The target was an N-acyl homoserine lactonase family protein from a Solirubrobacterales bacterium, and the sequence used may be one domain of it. The site lay across several helical segments and neighbouring loops, with a mix of aromatic, aliphatic and charged side chains.

Target sequence: MSIHAESRPLETPLPGGKEGATVTVEPIVTGTFSSPPILHDNPKGKAGSLAVLRSARQQREPTPIPCFLIRHPSAGLILVDTGLHPSVASDPAKNLGRFTTWLMRPAQEPGQDVLSQLRAKGIDHSDIRMVIFTHLHYDHASAISEFPESTLIVNAVEWQYAATVRRPDFKGYRRQQFDYAFDFRTISFDSDKVSSYASFGRTLDLFGDGSIRVAFTPGHSPGHQSLICRLKERDLVISGDAIYEESKLEAGANLPGSMYDEHNYKRSLQELKLFRQTYPSAVITAGHDKAFYENAPDRWE

Starting minibinder, 69 residues: MTEDEITALMAFIRFMEFDPRFERSGDKEGMRKEGRAFVKDIERAMKEVDAENRAILEEIKDNLEDLIA

Co-folded model of the target and the binder:
């Protein structure tokens, strides 16, 4: 039994590009998970079920669940992932399901959701022209229901897997979060519009102006993608879960236990490492790094 | 973790190992028999755990029953 939501290919370049455009990026932390520690750090790589059991008994640390607001000078407001839905503050099982709530121990303060934080910036949800997903795991897709007017952009591989995999809740997906008759558009990294950029082998220039490129960074999930944003004097990479912590960019760092495909994860990680090496002033976000977001500015420009 | 939480986590892990074995098996009826025994194990555990962990076990049981139906 698959979902009723449908998607169709994204046509690029999107209108609204402007030669030389730079963007600003604002991190929005929407709550935390306190997951089994092995999911973040495992010397043996992908974690087996017994190792997860042992790790679930260890002391856990809350880690942040971010999303990002991008302001483009002529294409408008763009959200990257949604973070946790506002219902998580009082009734997390409603959005995430009982199993995920039990295993991942979500926490959210009232008003910490993306909608409340956008409103505090003077932005209504209907002002968001598009939402770009790094992937459709439930901590990134949790608030899709709140953006019915937006164009919702995801990798075609991720969409297909999330829509068809058996027992999705146990694989990190919550179909109830995205099964809507909304405007879902898919990116294919096999098209002739795809090219390399810096260390990234497959990227798509979203507006044709170089301001935002979407990079294929599989491994954490089958269709995981990252964004490369041009700021005034440097690039910013929204890595998503291609790296959980900034320390994964260091030599000798352990892999996370949570990944779909270790081979592709290592390839994607190497592209990020080479990018850091070549462009040491670039900002590279980490998916769930407490220290990174505690030290992040309100805005990168 | 409490003993009840460990019981629920072990049932989840057992299900995650069972699911792909069921899908790949050429002996579906043998796997259904194994699955029904697993359902009974979950039902016994549900009688011994607190309400929160009983609800988790019930969700695992429902998924298992759907799989082996």
């Amino acid at each position: 039994m698959s979902i009723h939501a449908e998607s169709r290919p994204l046509e690029t370049p999107l209108p609204g590009g402007k030669e030389g455009a730079t963007v600003t990026v604002e991190p929005i932390v929407t709550g935390t998970f306190s997951s089994p520690p092995i999911l973040h750090d495992n010397p043996k790589g992908k974690a087996g079920s017994l190792a997860v059991l042992r790790s679930a008994r260890q002391q856990r640390e809350p880690t942040p669940i971010p999303c990002f607001l991008i302001r483009h000078p002529s294409a408008g407001l763009i959200l990257v992932d949604t973070g946790l839905h506002p219902s998580v503050a009082s009734d997390p099982a409603k959005n995430l399901g009982r199993f995920t709530t039990w295993l991942m121990r979500p926490a959210q303060e009232p008003g910490q959701d993306v909608l409340s934080q956008l409103r505090a910036k003077g932005i209504d949800h209907s002002d968001i022209r598009m939402v770009i997903f790094t992937h459709l795991h439930y901590d990134h897709a949790s608030a899709i229901s709140e953006f019915p007017e937006s164009t919702l952009i995801v990798n075609a591989v991720e969409w297909q897997y999330a829509a068809t995999v058996r027992r999705p809740d146990f694989k990190g997906y919550r179909r109830q979060q995205f099964d809507y008759a909304f405007d879902f558009r898919t990116i294919s990294f096999d098209s002739d519009k795809v090219s390399s950029y810096a260390s990234f082998g497959r990227t798509l220039d979203l507006f044709g102006d170089g301001s935002i490129r979407v990079a294929f960074t599989p491994g954490h999930s089958p269709g995981h993608q990252s964004l490369i944003c041009r700021l005034k004097e440097r690039d910013l990479v929204i890595s998503g879960d291609a790296i959980y912590e900034e320390s994964k960019l260091e030599a000798g760092a352990n892999l996370p236990g949570s990944m779909y495909d270790e081979h592709n994860y290592k390839r994607s990680l190497q592209e990020l490492k080479l990018f850091r090496q070549t462009y040491p002033s670039a900002v590279i976000t980490a998916g769930h790094d407490k220290a990174f977001y505690e030290n992040a500015p309100d805005r990168w420009e | 973790m409490t003993e009840d939480e460990i019981t629920a986590l072990m049932a989840f892990i057992r299900f995650m190992e069972f699911d792909p074995r069921f899908e790949r098996s050429g002996d579906k009826e043998g796997m259904r028999k194994e699955g029904r025994a697993f359902v009974k194990d979950i039902e016994r555990a549900m009688k011994e755990v607190d309400a929160e962990n009983r609800a988790i076990l019930e969700e695992i049981k429902d998924n298992l029953e759907d799989l082996i139906a």

All structures and outcomes described here were predicted by computation, and none was measured in an experiment. The binder faced the target mainly with helices 1 and 3. Each trial made one change to the best design so far, called the reference, and was compared with it.

Trial 1, I13L, was predicted to impair binding. In the starting design, Ile13 on helix 1 rested against the target's Ser49 and Leu53. With leucine, the binder could not be placed reliably, so there were no new contacts to explain the loss. The starting design remained the reference.

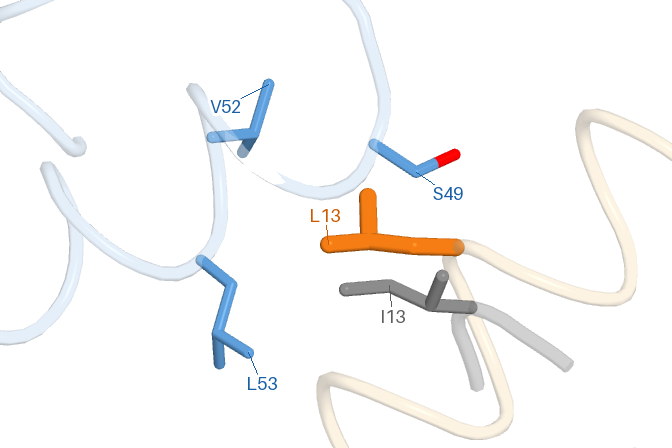
I13L near target Ser49, Val52 and Leu53, with the old side chain in gray, the new one in orange and target residues in blue. Throughout, dashed lines are the polar contacts of just the one model drawn; the text counts only contacts that most of the models share.

In trial 2, E59I was predicted to improve binding greatly. Glu59 on helix 3 had leaned on the target's Phe99 and hydrogen-bonded to its backbone, but it also held a negative charge close to the target's Asp169. Isoleucine packed against target Phe170 instead. Relief from charge repulsion, together with a nonpolar contact on an aromatic ring, probably outweighed the lost hydrogen bond. Elsewhere, binder Glu5 gained a salt bridge to Arg105, Ile13 a contact with Val52 and Asn63 a hydrogen bond to Arg167, while binder Met1, Leu9 and Ala55 lost some packing. This variant became the reference.

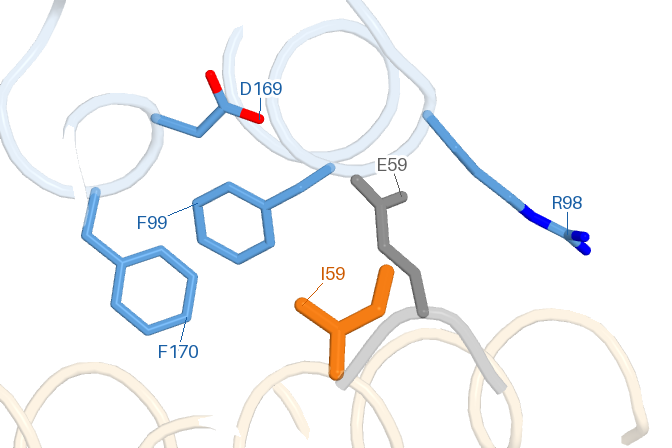
E59I with target Arg98, Phe99, Asp169 and Phe170.

A8M, in trial 3, was predicted to impair binding severely. Ala8 on helix 1 had sat against the target's Trp102, whereas methionine only grazed Leu50 in a shifted pose. Binder Asn53 lost its hydrogen bond to Trp102, and Met10 and Ile56 came away from target Leu53 and Phe99, respectively. The likely reason is that there was little room beside the tryptophan, so a longer side chain displaced the binder. Alanine was kept.

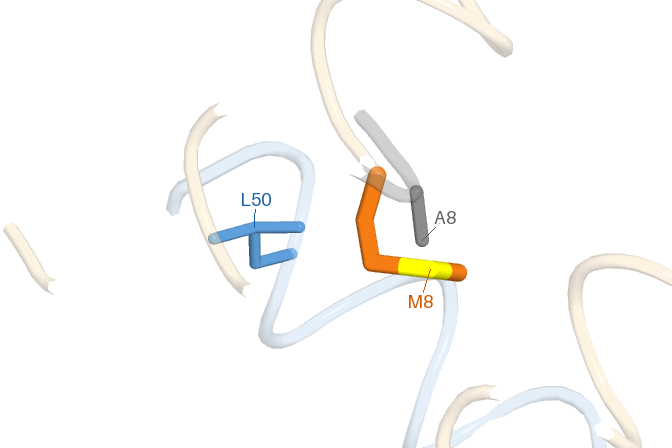
A8M near target Leu50, with the old binder laid onto the new pose.

Trial 4 introduced D19E, which was predicted to improve binding. Asp19 on helix 1 had scarcely reached the target's Lys171, while glutamate formed salt bridges with Arg167 and Lys171. Binder Leu67 also gained packing against Arg167. Because the charge was unchanged, the benefit probably came from the extra methylene group, which can carry a carboxylate within range of its partners. The reference now held E59I+D19E.

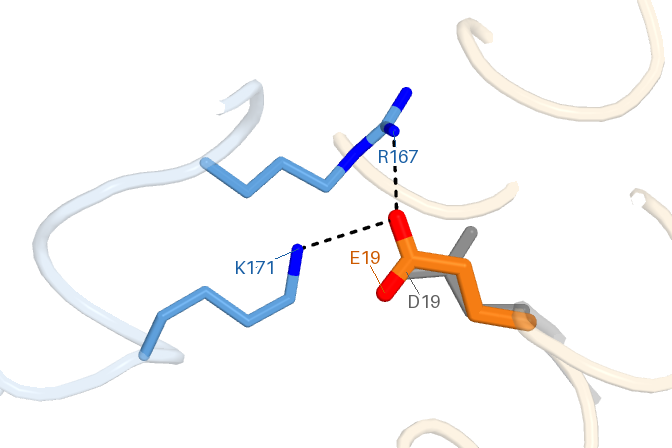
D19E with target Arg167 and Lys171.

In trial 5, L67M was predicted to leave binding about the same. Leucine and methionine at this helix 3 position both lay against the target's Arg167, suggesting that either nonpolar side chain could cover the arginine's long stem. Binder Asn63 lost a hydrogen bond to Arg167 at no evident cost. The change was not carried forward.

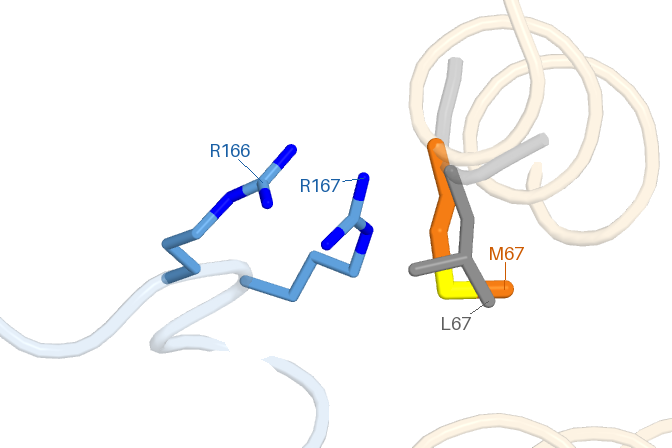
L67M with target Arg166 and Arg167.

Predicted binding was essentially unchanged by R14K in trial 6. Arg14 on helix 1 only brushed the target's Ala47, and lysine did likewise. The hydrogen bond from binder Asn63 to Arg167 again disappeared. Exchanging one positive side chain for another at the rim of the interface seemed to matter little, and the reference kept arginine.

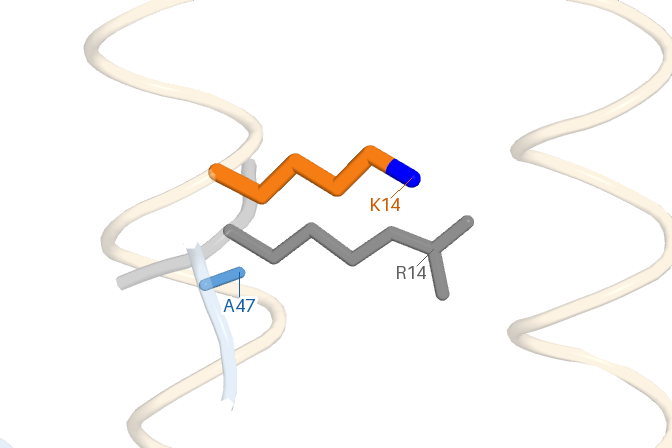
R14K beside target Ala47.

Trial 7, E19Q, was predicted to impair binding. The salt bridges from binder Glu19 to the target's Arg167 and Lys171 gave way to glancing contacts. Binder Met1 also left Arg60, and Asn63 lost a hydrogen bond to Arg167. Glutamine has nearly the same length and shape as glutamate but no charge, so the comparison suggested that reach alone was not enough here. Glu19 stayed.

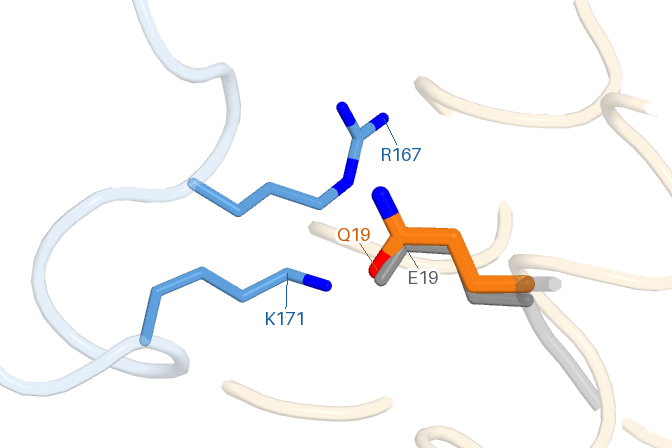
E19Q with target Arg167 and Lys171.

Trial 8 applied I13L to the current reference, and binding was predicted to stay much as it was. In this background, binder Ile13 packed against the target's Ile38, and leucine made only light contact with Ile38, Ala47 and Val52. The same change had been unfavorable in trial 1. Perhaps the interface with E59I+D19E could better absorb a small loss of fit, which illustrates how a result can depend on the rest of the design. Isoleucine was retained.

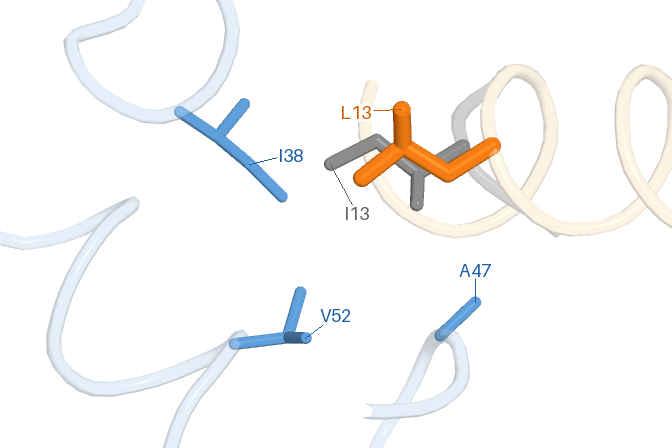
I13L with target Ile38, Ala47 and Val52.

F12L, in trial 9, was predicted to impair binding sharply. Phe12 on helix 1 had nestled among the target's Phe99, Leu103 and Phe170. The leucine variant gave no dependable pose, so its contacts could not be read. Although leucine is also hydrophobic, it is smaller and lacks a flat ring, and it probably could not span this largely aromatic patch. The reference kept Phe12.

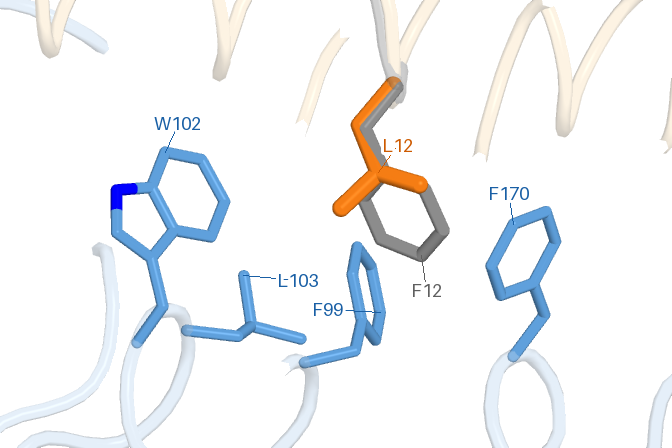
F12L among target Phe99, Trp102, Leu103 and Phe170, with the variant laid onto the earlier design's pose.

Trial 10 tested D66V, which was predicted to impair binding greatly. Asp66 on helix 3 had formed salt bridges with the target's Arg166 and Arg167, and valine merely skimmed Arg167. Contacts near the binder's N-terminus went too: Met1 with target Arg60, and Glu3 and Ile6 with Arg57. Valine cannot pair with a positive charge, and the distant losses suggested that the aspartate had helped to seat the whole binder. The change was dropped.

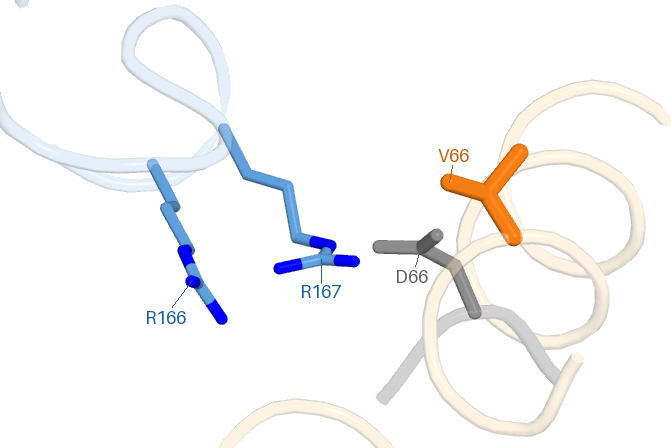
D66V with target Arg166 and Arg167.

In trial 11, E19K was predicted to impair binding severely. Binder Glu19 had paired with the target's Arg167 and Lys171, while the lysine variant had no trustworthy placement. Repulsion from those positive residues is the natural inference. It fitted the whole series at this position, in which glutamate did best, the shorter aspartate and neutral glutamine did worse, and the reversed charge did far worse. The reference stood.

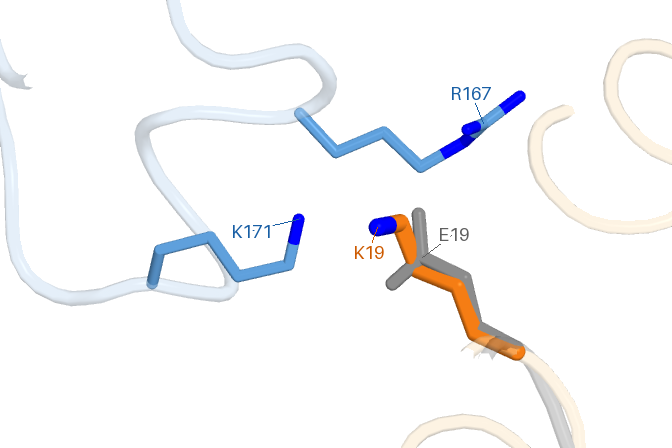
E19K near target Arg167 and Lys171, with the variant laid onto the earlier design's pose.

E52F, the change in trial 12, was predicted to impair binding. Glu52 on helix 3 lay against the target's Trp102, and so did the phenylalanine that replaced it. The contacts did not explain the loss, but the trial showed that putting one aromatic ring beside another need not help. Glu52 was kept.

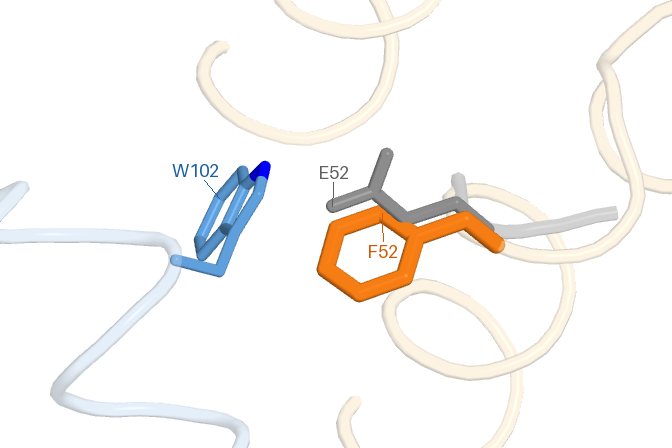
E52F beside target Trp102.

Trial 13, E3K, was predicted to make little difference to binding. Glu3 on helix 1 had formed a salt bridge with the target's Arg57, whereas lysine found no lasting partner. Binder Asn63 also lost a hydrogen bond to Arg167. Unlike at position 19, reversing the charge was tolerated, possibly because a lysine near the end of the chain could turn toward solvent. The change was not adopted.

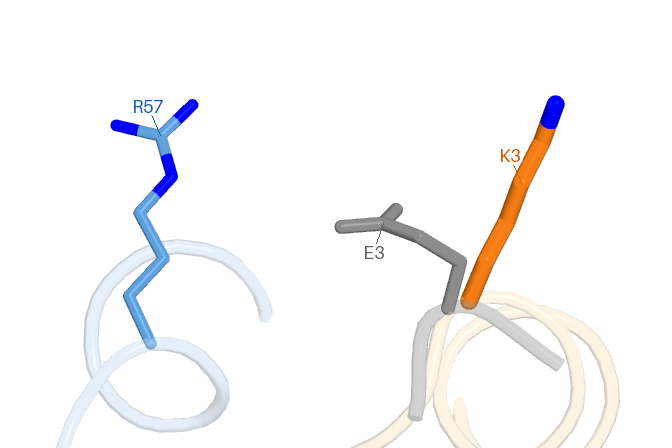
E3K near target Arg57.

With I13Y in trial 14, predicted binding remained about level. Binder Ile13 had packed against the target's Ile38, and tyrosine extended that contact to Ala47 and Val52. Binder Leu9 gained contact with Trp102, while Met1 lost contact with Arg60. The position apparently had room for a ring, but the broader packing brought no clear advantage, and the reference was unchanged.

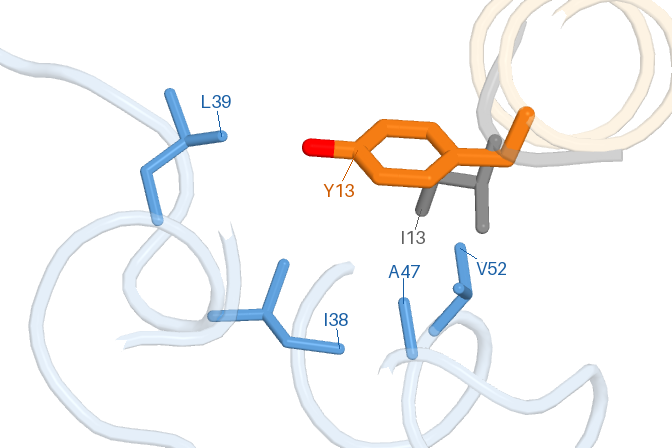
I13Y with target Ile38, Leu39, Ala47 and Val52.

The best design of the series was E59I+D19E, which was predicted to bind far better than the starting design and had a confidently modelled interface.

Final sequence: MTEDEITALMAFIRFMEFEPRFERSGDKEGMRKEGRAFVKDIERAMKEVDAENRAILEIIKDNLEDLIA

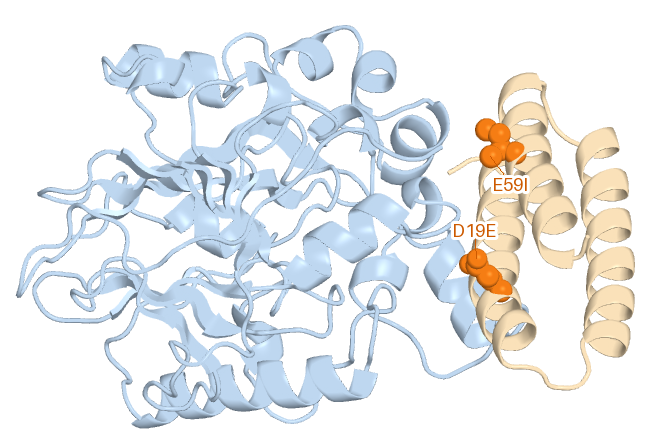
The whole final complex, with the target in pale blue, the binder in pale orange and the side chains changed by E59I+D19E as orange spheres.

For this target, the predictions favored a close nonpolar fit against Phe99, Trp102, Leu103 and Phe170. On the binder, that meant a small alanine at position 8, a phenylalanine ring at 12 and a hydrophobic isoleucine at 59. Binder Phe15, Met16, Asn53, Ile56 and Asn63 also met this surface, although none was varied. Next to it, the target's Arg166, Arg167 and Lys171 were best served by acidic side chains able to reach them, glutamate at binder position 19 and aspartate at 66.

Once E59I+D19E was in place, binder positions 3, 13, 14 and 67 tolerated the changes tried without benefiting from them. The predictions argued against added bulk at 8, a smaller aliphatic side chain at 12, phenylalanine at 52, a negative charge at 59 beside the target's Asp169, and removing the negative charge at 19 or 66.